# Substitutions in a minibinder against a Giardia histone-domain protein

The target was the transcription factor CBF/NF-Y/archaeal histone domain-containing protein of Giardia intestinalis.

Target sequence: MSLELQISKVKRITKLAAPSHVISKDTIRAIAFVAQRVTAHALQSAIQESKRNKKKITGYEHLADAVIHAPGLAFLRDTVPHPIQLNRNG

Starting binder sequence: NSPFFSEEEFKKYLKKNRKLDKKLIKKIKKDPELKEKVAAILKKIAVEAAKYLLDPDISNEEKIKYVVNLSKLYDEEEDEELEEFLKIISS

Structure prediction before any mutation:
Amino acid sequence: MSLELQISKVKRITKLAAPSHVISKDTIRAIAFVAQRVTAHALQSAIQESKRNKKKITGYEHLADAVIHAPGLAFLRDTVPHPIQLNRNG
Amino acid sequence: NSPFFSEEEFKKYLKKNRKLDKKLIKKIKKDPELKEKVAAILKKIAVEAAKYLLDPDISNEEKIKYVVNLSKLYDEEEDEELEEFLKIISS
């Protein structure tokens, strides 16, 4: 599966986010490992949201719901905004 | 010659490097600035994962297979450690 994270990409993101830190190769590997687990948790939670809504295709709205509802994913809420704000009274 | 870990390579990597979650927890407890940076890094990685999750060419069946295969690599103690990490990073 192509979801496996590239260490070089994680290193690049880490340098952009934490330029003032000397971050060891072992720490970058730990971050990549944890990120892969967090991504799998988010994906599993989004699939459960799609099943709850009786949808066969997991989409962005299910990920946004999962980030709101799943334990430990609340820190992602500002990164995955919920699309329900697009619904207007009228 | 892919630079990505295959499932089997990742499994071997885990055998050598068990408790990576616990090691990262220890580091962020000692360094609150690192904790904030790790959270920022995870947010940016989540955007990359969201692009993947929204790709219509990746079926739900394939997504489920990935989650199931990855979950087999960890024991109950390691799952509990991830939960603790997420509580710390979300605080």

All structures were computer-generated, and effects on binding were predicted from them, not measured.

## L14V/K43H/S90N

In the starting binder, Leu14 rested on target Phe33, Lys43 lay against target Phe75 and formed a salt bridge with Asp78, and Ser90 grazed target Gly72 and Phe75. Replacing all three was predicted to be very harmful. No reliable binding arrangement emerged, perhaps because shorter side chains at 14 and 43 could not reach their partners. The starting design remained the running best.

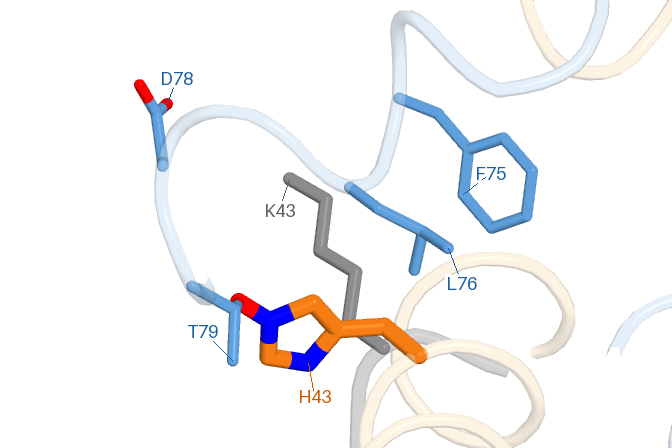
K43H is shown with the old side chain gray, the new one orange, and target Phe75, Leu76, Asp78 and Thr79 blue. Each close-up shows one of several predicted models, with close polar atoms joined by dashes; only those that persist from model to model count as bonds in the text.

## K37I

Lys37, in the binder's third helix, touched target Ala18. Isoleucine was predicted to be harmless, leaving binding about the same. It kept that contact and added target His21, while binder Leu20 reached target Arg29. The positive charge therefore seemed dispensable, but the running best did not change.

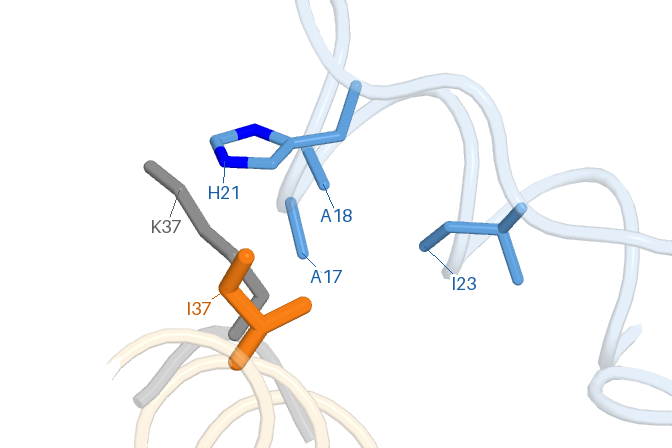
K37I is shown beside target Ala17, Ala18, His21 and Ile23.

## F4G/L24E/D31L

Leu24, in the binder's second helix, sat against target Ala30, Ile31 and Val34. In the binder's loops, Phe4 brushed target residues 4 to 6, and Asp31 hydrogen-bonded to target His21. The combination was predicted to impair binding severely and was dropped. The binder could not be placed with confidence. A carboxylate on a hydrophobic patch was a plausible cause, though L24E was never tested alone.

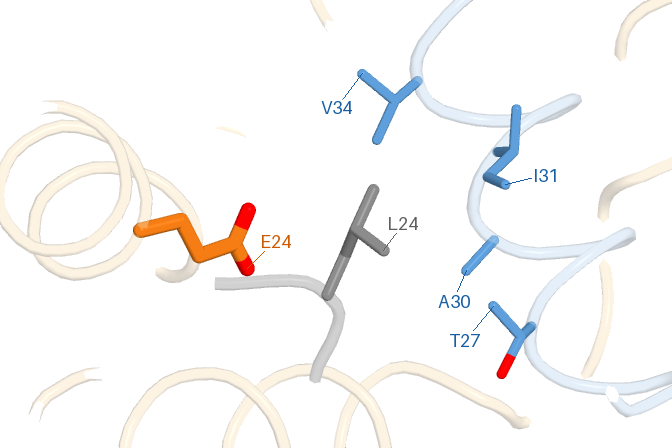
L24E is overlaid on the earlier pose, near target Thr27, Ala30, Ile31 and Val34.

## E33N/Y52M/L54W

Along the binder's third helix, Glu33 touched target His21, Tyr52 had no steady partner, and Leu54 met target Gly59 and Tyr60. These substitutions were predicted to be highly harmful and were not kept. The model found no convincing complex. Tryptophan may have been too bulky at 54, but either accompanying change could also have been responsible.

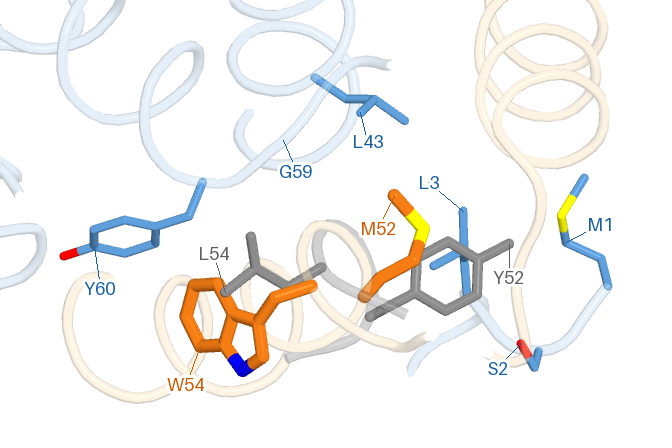
L54W and Y52M appear with target Met1, Leu3, Leu43, Gly59 and Tyr60.

## D31N/A39G/L53F

Binder Asp31 hydrogen-bonded to target His21, binder Ala39 skimmed target Phe75, and binder Leu53 leaned on target Leu43. Changing them together was predicted to impair binding greatly, so the running best stood. The new contacts were uncertain. Glycine tends to destabilize helices and phenylalanine needs more room than leucine, so either might have disturbed the third helix.

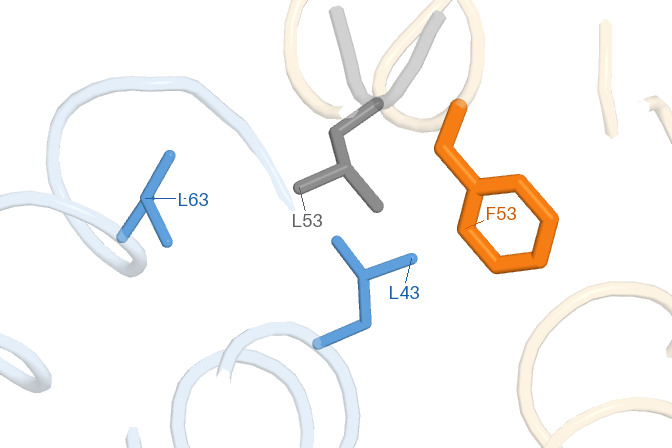
L53F is shown next to target Leu43 and Leu63.

## F10L/K37T/D79L

Phe10, in the binder's first helix, contacted target Phe33 and Gln36. Binder Lys37 touched target Ala18, and binder Asp79 formed a salt bridge with target Arg37. The set was predicted to be very harmful and was discarded, having given no dependable pose. Losing an aromatic ring and a charge pair may have mattered, as may threonine's modest helix propensity.

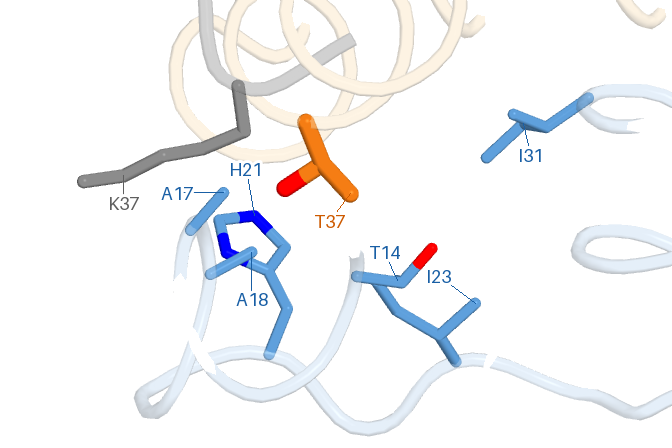
K37T is laid onto the earlier pose, with target Thr14, Ala17, Ala18 and His21 nearby.

## F4Q/L24Y/V67L

Binder Phe4 made only glancing contact, whereas Leu24 covered target Ala30, Ile31 and Val34. Val67, in the binder's fourth helix, met target Leu43 and Gln44. Binding was predicted to be badly impaired, and the design was set aside. Its placement was unresolved, possibly because larger side chains crowded the sites at 24 and 67.

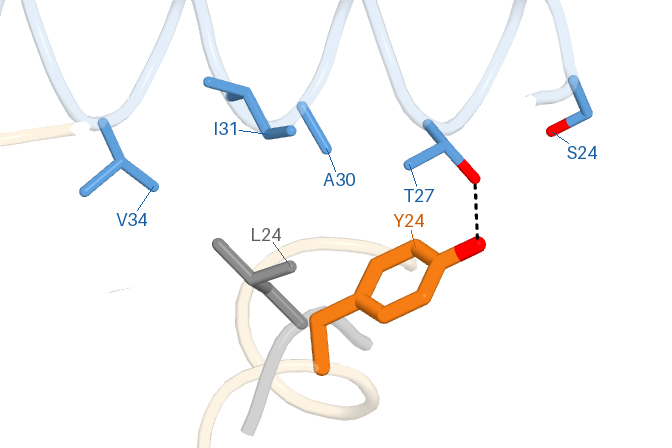
L24Y is shown among target Ser24, Thr27, Ala30, Ile31 and Val34.

## E33R

Glu33, near the start of the binder's third helix, lay against target His21. This charge reversal was predicted to be highly harmful and was rejected. No trustworthy interface resulted. Acidic residues often stabilize the beginning of a helix, which may have favored glutamate, but the histidine contact alone did not explain so large an effect.

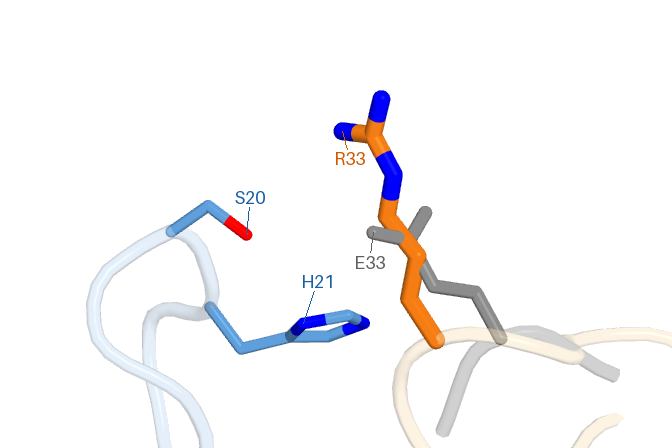
E33R is superimposed on the earlier pose beside target Ser20 and His21.

## L82W

Leu82, in the binder's fifth helix, rested on target Arg37. Tryptophan was predicted to neither improve nor impair binding appreciably, and it was not adopted. The ring kept that contact and added target Val34 and Val38, while binder Ile45 gained target Ile13. However, binder Asp21 and Glu48 lost their salt bridges to target Arg37 and Lys9, and binder Leu24 left target Ile31. Gains and losses may have cancelled.

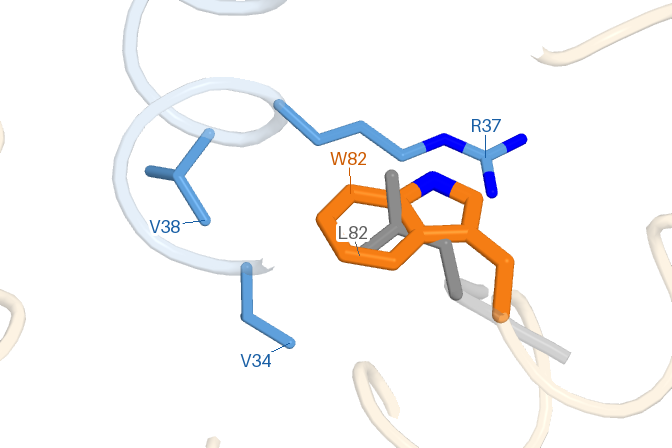
L82W appears with target Val34, Arg37 and Val38.

## F5R/K43Y/L86I

Binder Phe5 lightly touched target Glu4 and Ile7, binder Lys43 engaged target Phe75 and Asp78, and binder Leu86 met target Gly72. The substitutions were predicted to impair binding severely, and none was retained. The complex was poorly defined. Tyrosine could not form lysine's salt bridge, although its share of the harm was unknown.

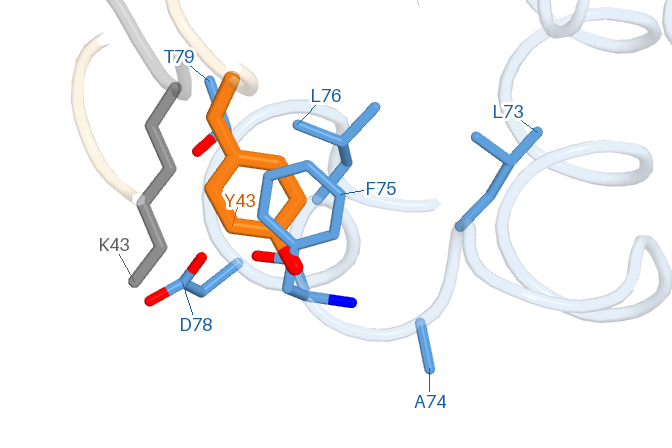
K43Y is overlaid on the earlier pose near target Phe75, Leu76, Asp78 and Thr79.

## K43H

Here binder Lys43, the partner of target Phe75 and Asp78, was replaced alone. Histidine was predicted to be very harmful, so lysine stayed. The binder had no well-defined position. Being shorter and mostly neutral, histidine probably could not match lysine's reach and charge. This substitution could have sufficed to explain the L14V/K43H/S90N result.

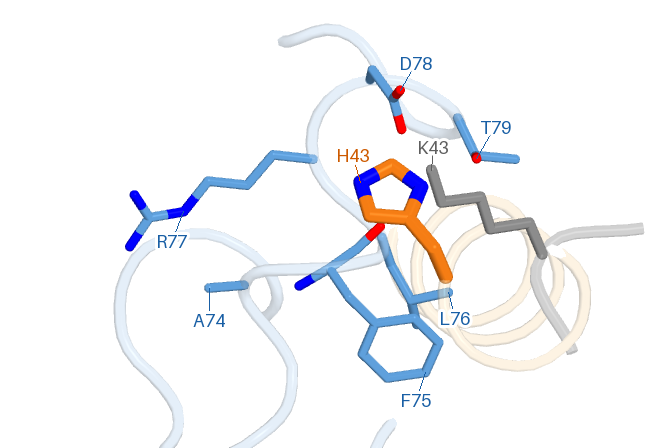
K43H is laid onto the earlier pose alongside target residues Ala74 to Thr79.

## V67L

Binder Val67 sat against target Leu43 and Gln44. Leucine, just one carbon larger, was predicted to impair binding greatly and was not kept. No credible arrangement was found. As both designs containing V67L fared badly, this site probably depended on valine's compact shape as well as its hydrophobicity.

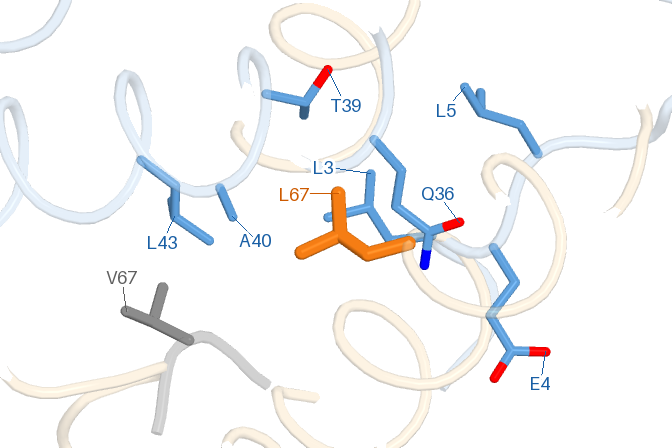
V67L is superimposed on the earlier pose near target Gln36, Thr39, Ala40 and Leu43.

## I45A

Ile45, midway along the binder's third helix, pressed on target Leu5, Val10 and Ala35. Alanine was predicted to be helpful, and this design became the running best.

Ala45 only grazed target Gln6, Val10, Ile13 and Ala35. Binder Ala46 now reached target Ala35, and binder Pro3 made backbone hydrogen bonds with target Met1 and Ser2. Binder Glu33 and Asn60 lost their packing against target His21 and Thr58, respectively. Removing bulk may have let the helix settle more comfortably, suggesting that a residue with several contacts can still be too large.

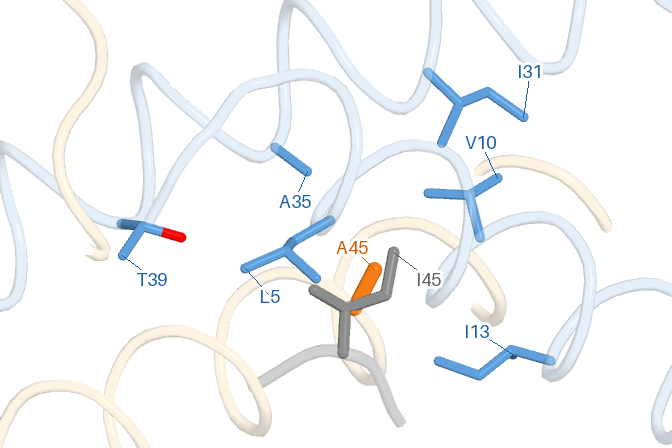
I45A is shown amid target Leu5, Val10, Ile13, Ile31, Ala35 and Thr39.

## L42Y

With I45A in place, binder Leu42 nestled against target Ile31, Val34 and Ala35. Tyrosine was predicted to be highly harmful and was discarded. The binder took a different pose, with Tyr42 against target Gln6, Val10, Ala35 and Gln36. The original nonpolar site probably could not accommodate a large ring with a hydroxyl group.

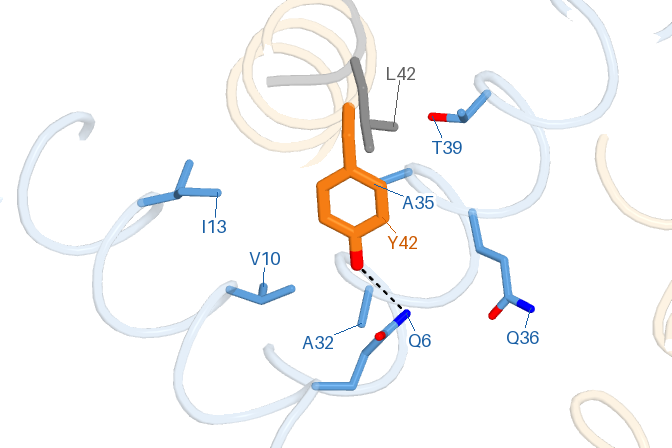
L42Y is shown with the old binder laid onto the new pose, near target Gln6, Val10, Ala35 and Gln36.

## F4Q/V47Q/Y66L

In the running best, binder Phe4 brushed target Met1, binder Val47 contacted target Thr79 and Val80, and binder Tyr66 lay on target Ala40. Together the substitutions were predicted to impair binding sharply, and they were dropped. No contacts could be assigned reliably. Polar glutamine may have suited position 47 poorly, but its effect was not isolated.

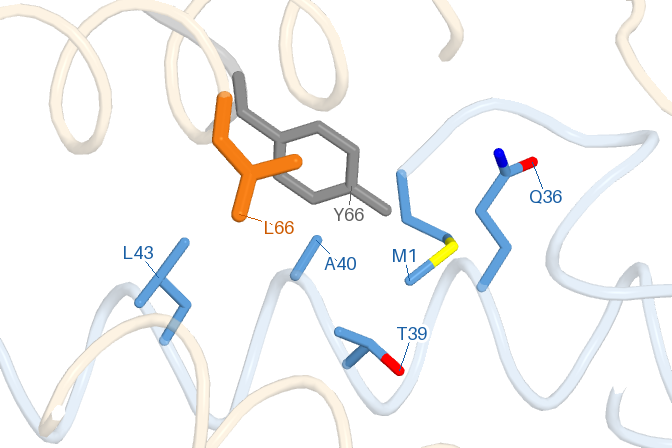
Y66L is overlaid on the earlier pose beside target Met1, Gln36, Thr39, Ala40 and Leu43.

## Y66F

This substitution removed only the hydroxyl from binder Tyr66, the fourth-helix residue touching target Ala40. It was predicted to be very harmful, leaving the I45A design as the running best. The model settled on no clear pose. A polar group may have been useful here, although the alanine contact did not explain why.

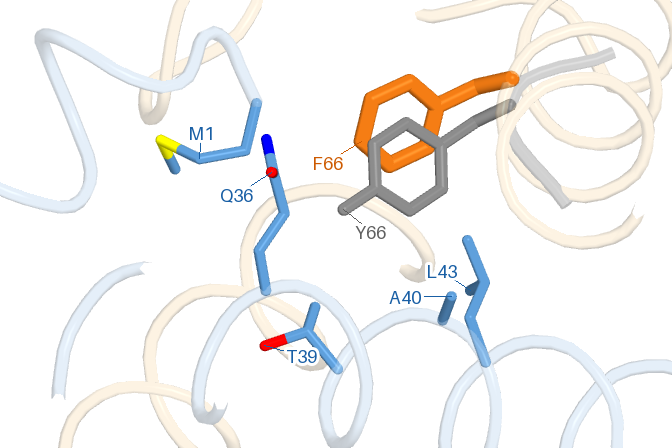
Y66F is laid onto the earlier pose with target Met1, Gln36, Thr39, Ala40 and Leu43.

## K37I/K44A/Y66Q

At this stage binder Lys37 scarcely reached target Ala18, binder Lys44 lay against target Ile13, and binder Tyr66 touched target Ala40. The combination was predicted to improve binding, and it joined I45A in the running best.

The pose shifted. Ile37 settled on target Thr14 and Ala17, while binder Ala44 skimmed target Lys9 and Ile13, and binder Gln66 grazed target Leu3. Binder Phe4 gained target Lys11 and Ile28, and binder Phe5 gained target Ile7. The backbone bonds of binder Pro3 disappeared, as did the contact of binder Tyr13 with target Leu3.

Less bulk and positive charge may have permitted the shift, but no single substitution could be credited. K37I alone had made little difference in the starting design.

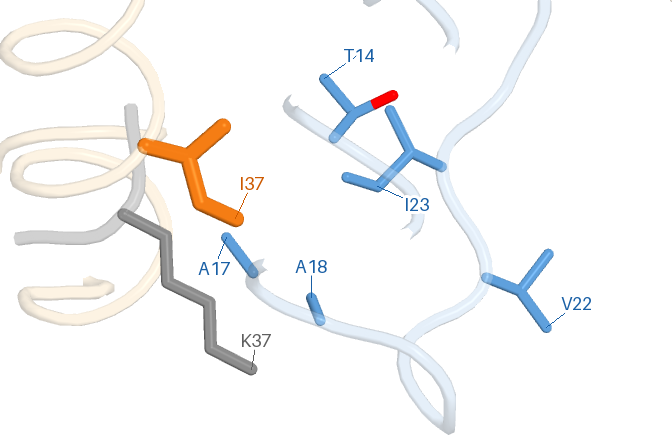
K37I appears beside target Thr14, Ala17, Ala18, Val22 and Ile23.

## F5L/L42A/N60S

Binder Phe5 now contacted target Ile7, Lys25, Ile28 and Arg29, with a backbone hydrogen bond to Lys11. Binder Leu42 met target Val34, Ala35, Val38 and Phe75. Binder Asn60 touched target Ile57 and hydrogen-bonded to the backbone of Lys56 and Thr58. Shrinking all three was predicted to impair binding severely, so the running best stood.

Of those target partners, Leu5 kept only Ile7, Ala42 kept Val38 and Phe75, and Ser60 kept Ile57. Binder Phe4 also lost target Lys11 and Ile28. Binder Lys43 and Leu86 gained target Phe75, apparently too little to offset the lost packing and hydrogen bonds.

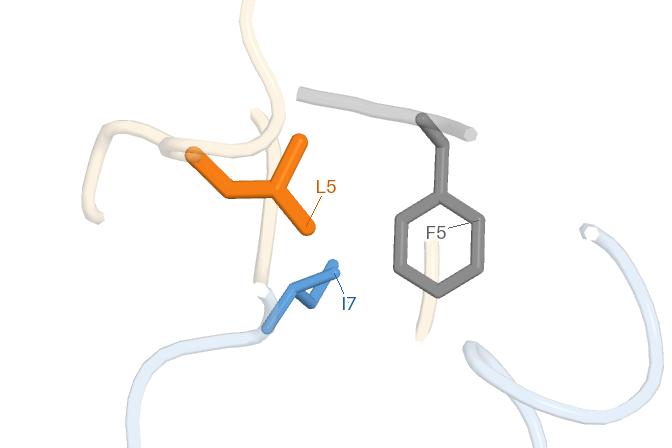
F5L is shown near target Ile7, with the old binder laid onto the new pose.

## The overall best: K37I/K44A/I45A/Y66Q

Final binder sequence: NSPFFSEEEFKKYLKKNRKLDKKLIKKIKKDPELKEIVAAILKAAAVEAAKYLLDPDISNEEKIKQVVNLSKLYDEEEDEELEEFLKIISS

Together, these four substitutions were predicted to improve binding greatly over the start, and the interface was modelled with confidence.

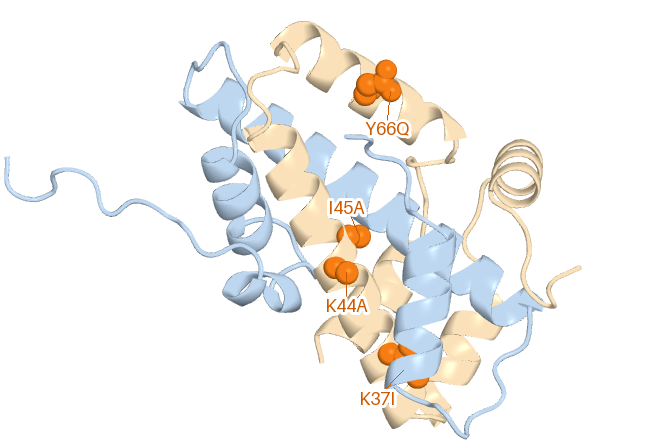
The final complex has the target in pale blue and the binder in pale orange, with side chains that differ from the start as orange spheres.

## What this target wants from a binder

The predictions favored closely fitted hydrophobic side chains along the target's long helix. Binder Phe10, Leu14, Leu20 and Tyr74 gathered around target Phe33. Binder Leu24, Ile41, Leu42 and Phe85 covered the patch formed by target Ile31, Val34 and Val38, while binder Leu53 and Val67 met target Leu43. The binder's aromatic Phe4 and Phe5 extended the interface to target Ile7, Lys11 and Ile28.

Polar contacts bordered this core in the final model. Binder Glu48 and Asp79 paired with target Lys9 and Arg37, binder Asp31 hydrogen-bonded to target His21, and binder Asn60 held the backbone of a target loop.

Within the binder, single substitutions favored a small alanine at 45, leucine at 42, compact valine at 67, glutamate at 33 and lysine at 43. Isoleucine at 37, alanine at 44 and polar glutamine at 66 were favored as a group. The predictions argued against tyrosine at 42, leucine at 67, arginine at 33, histidine at 43 and phenylalanine at 66. Less certainly, because other changes came along, they also discouraged charge or bulk at 24 and smaller side chains at 5, 42 and 60.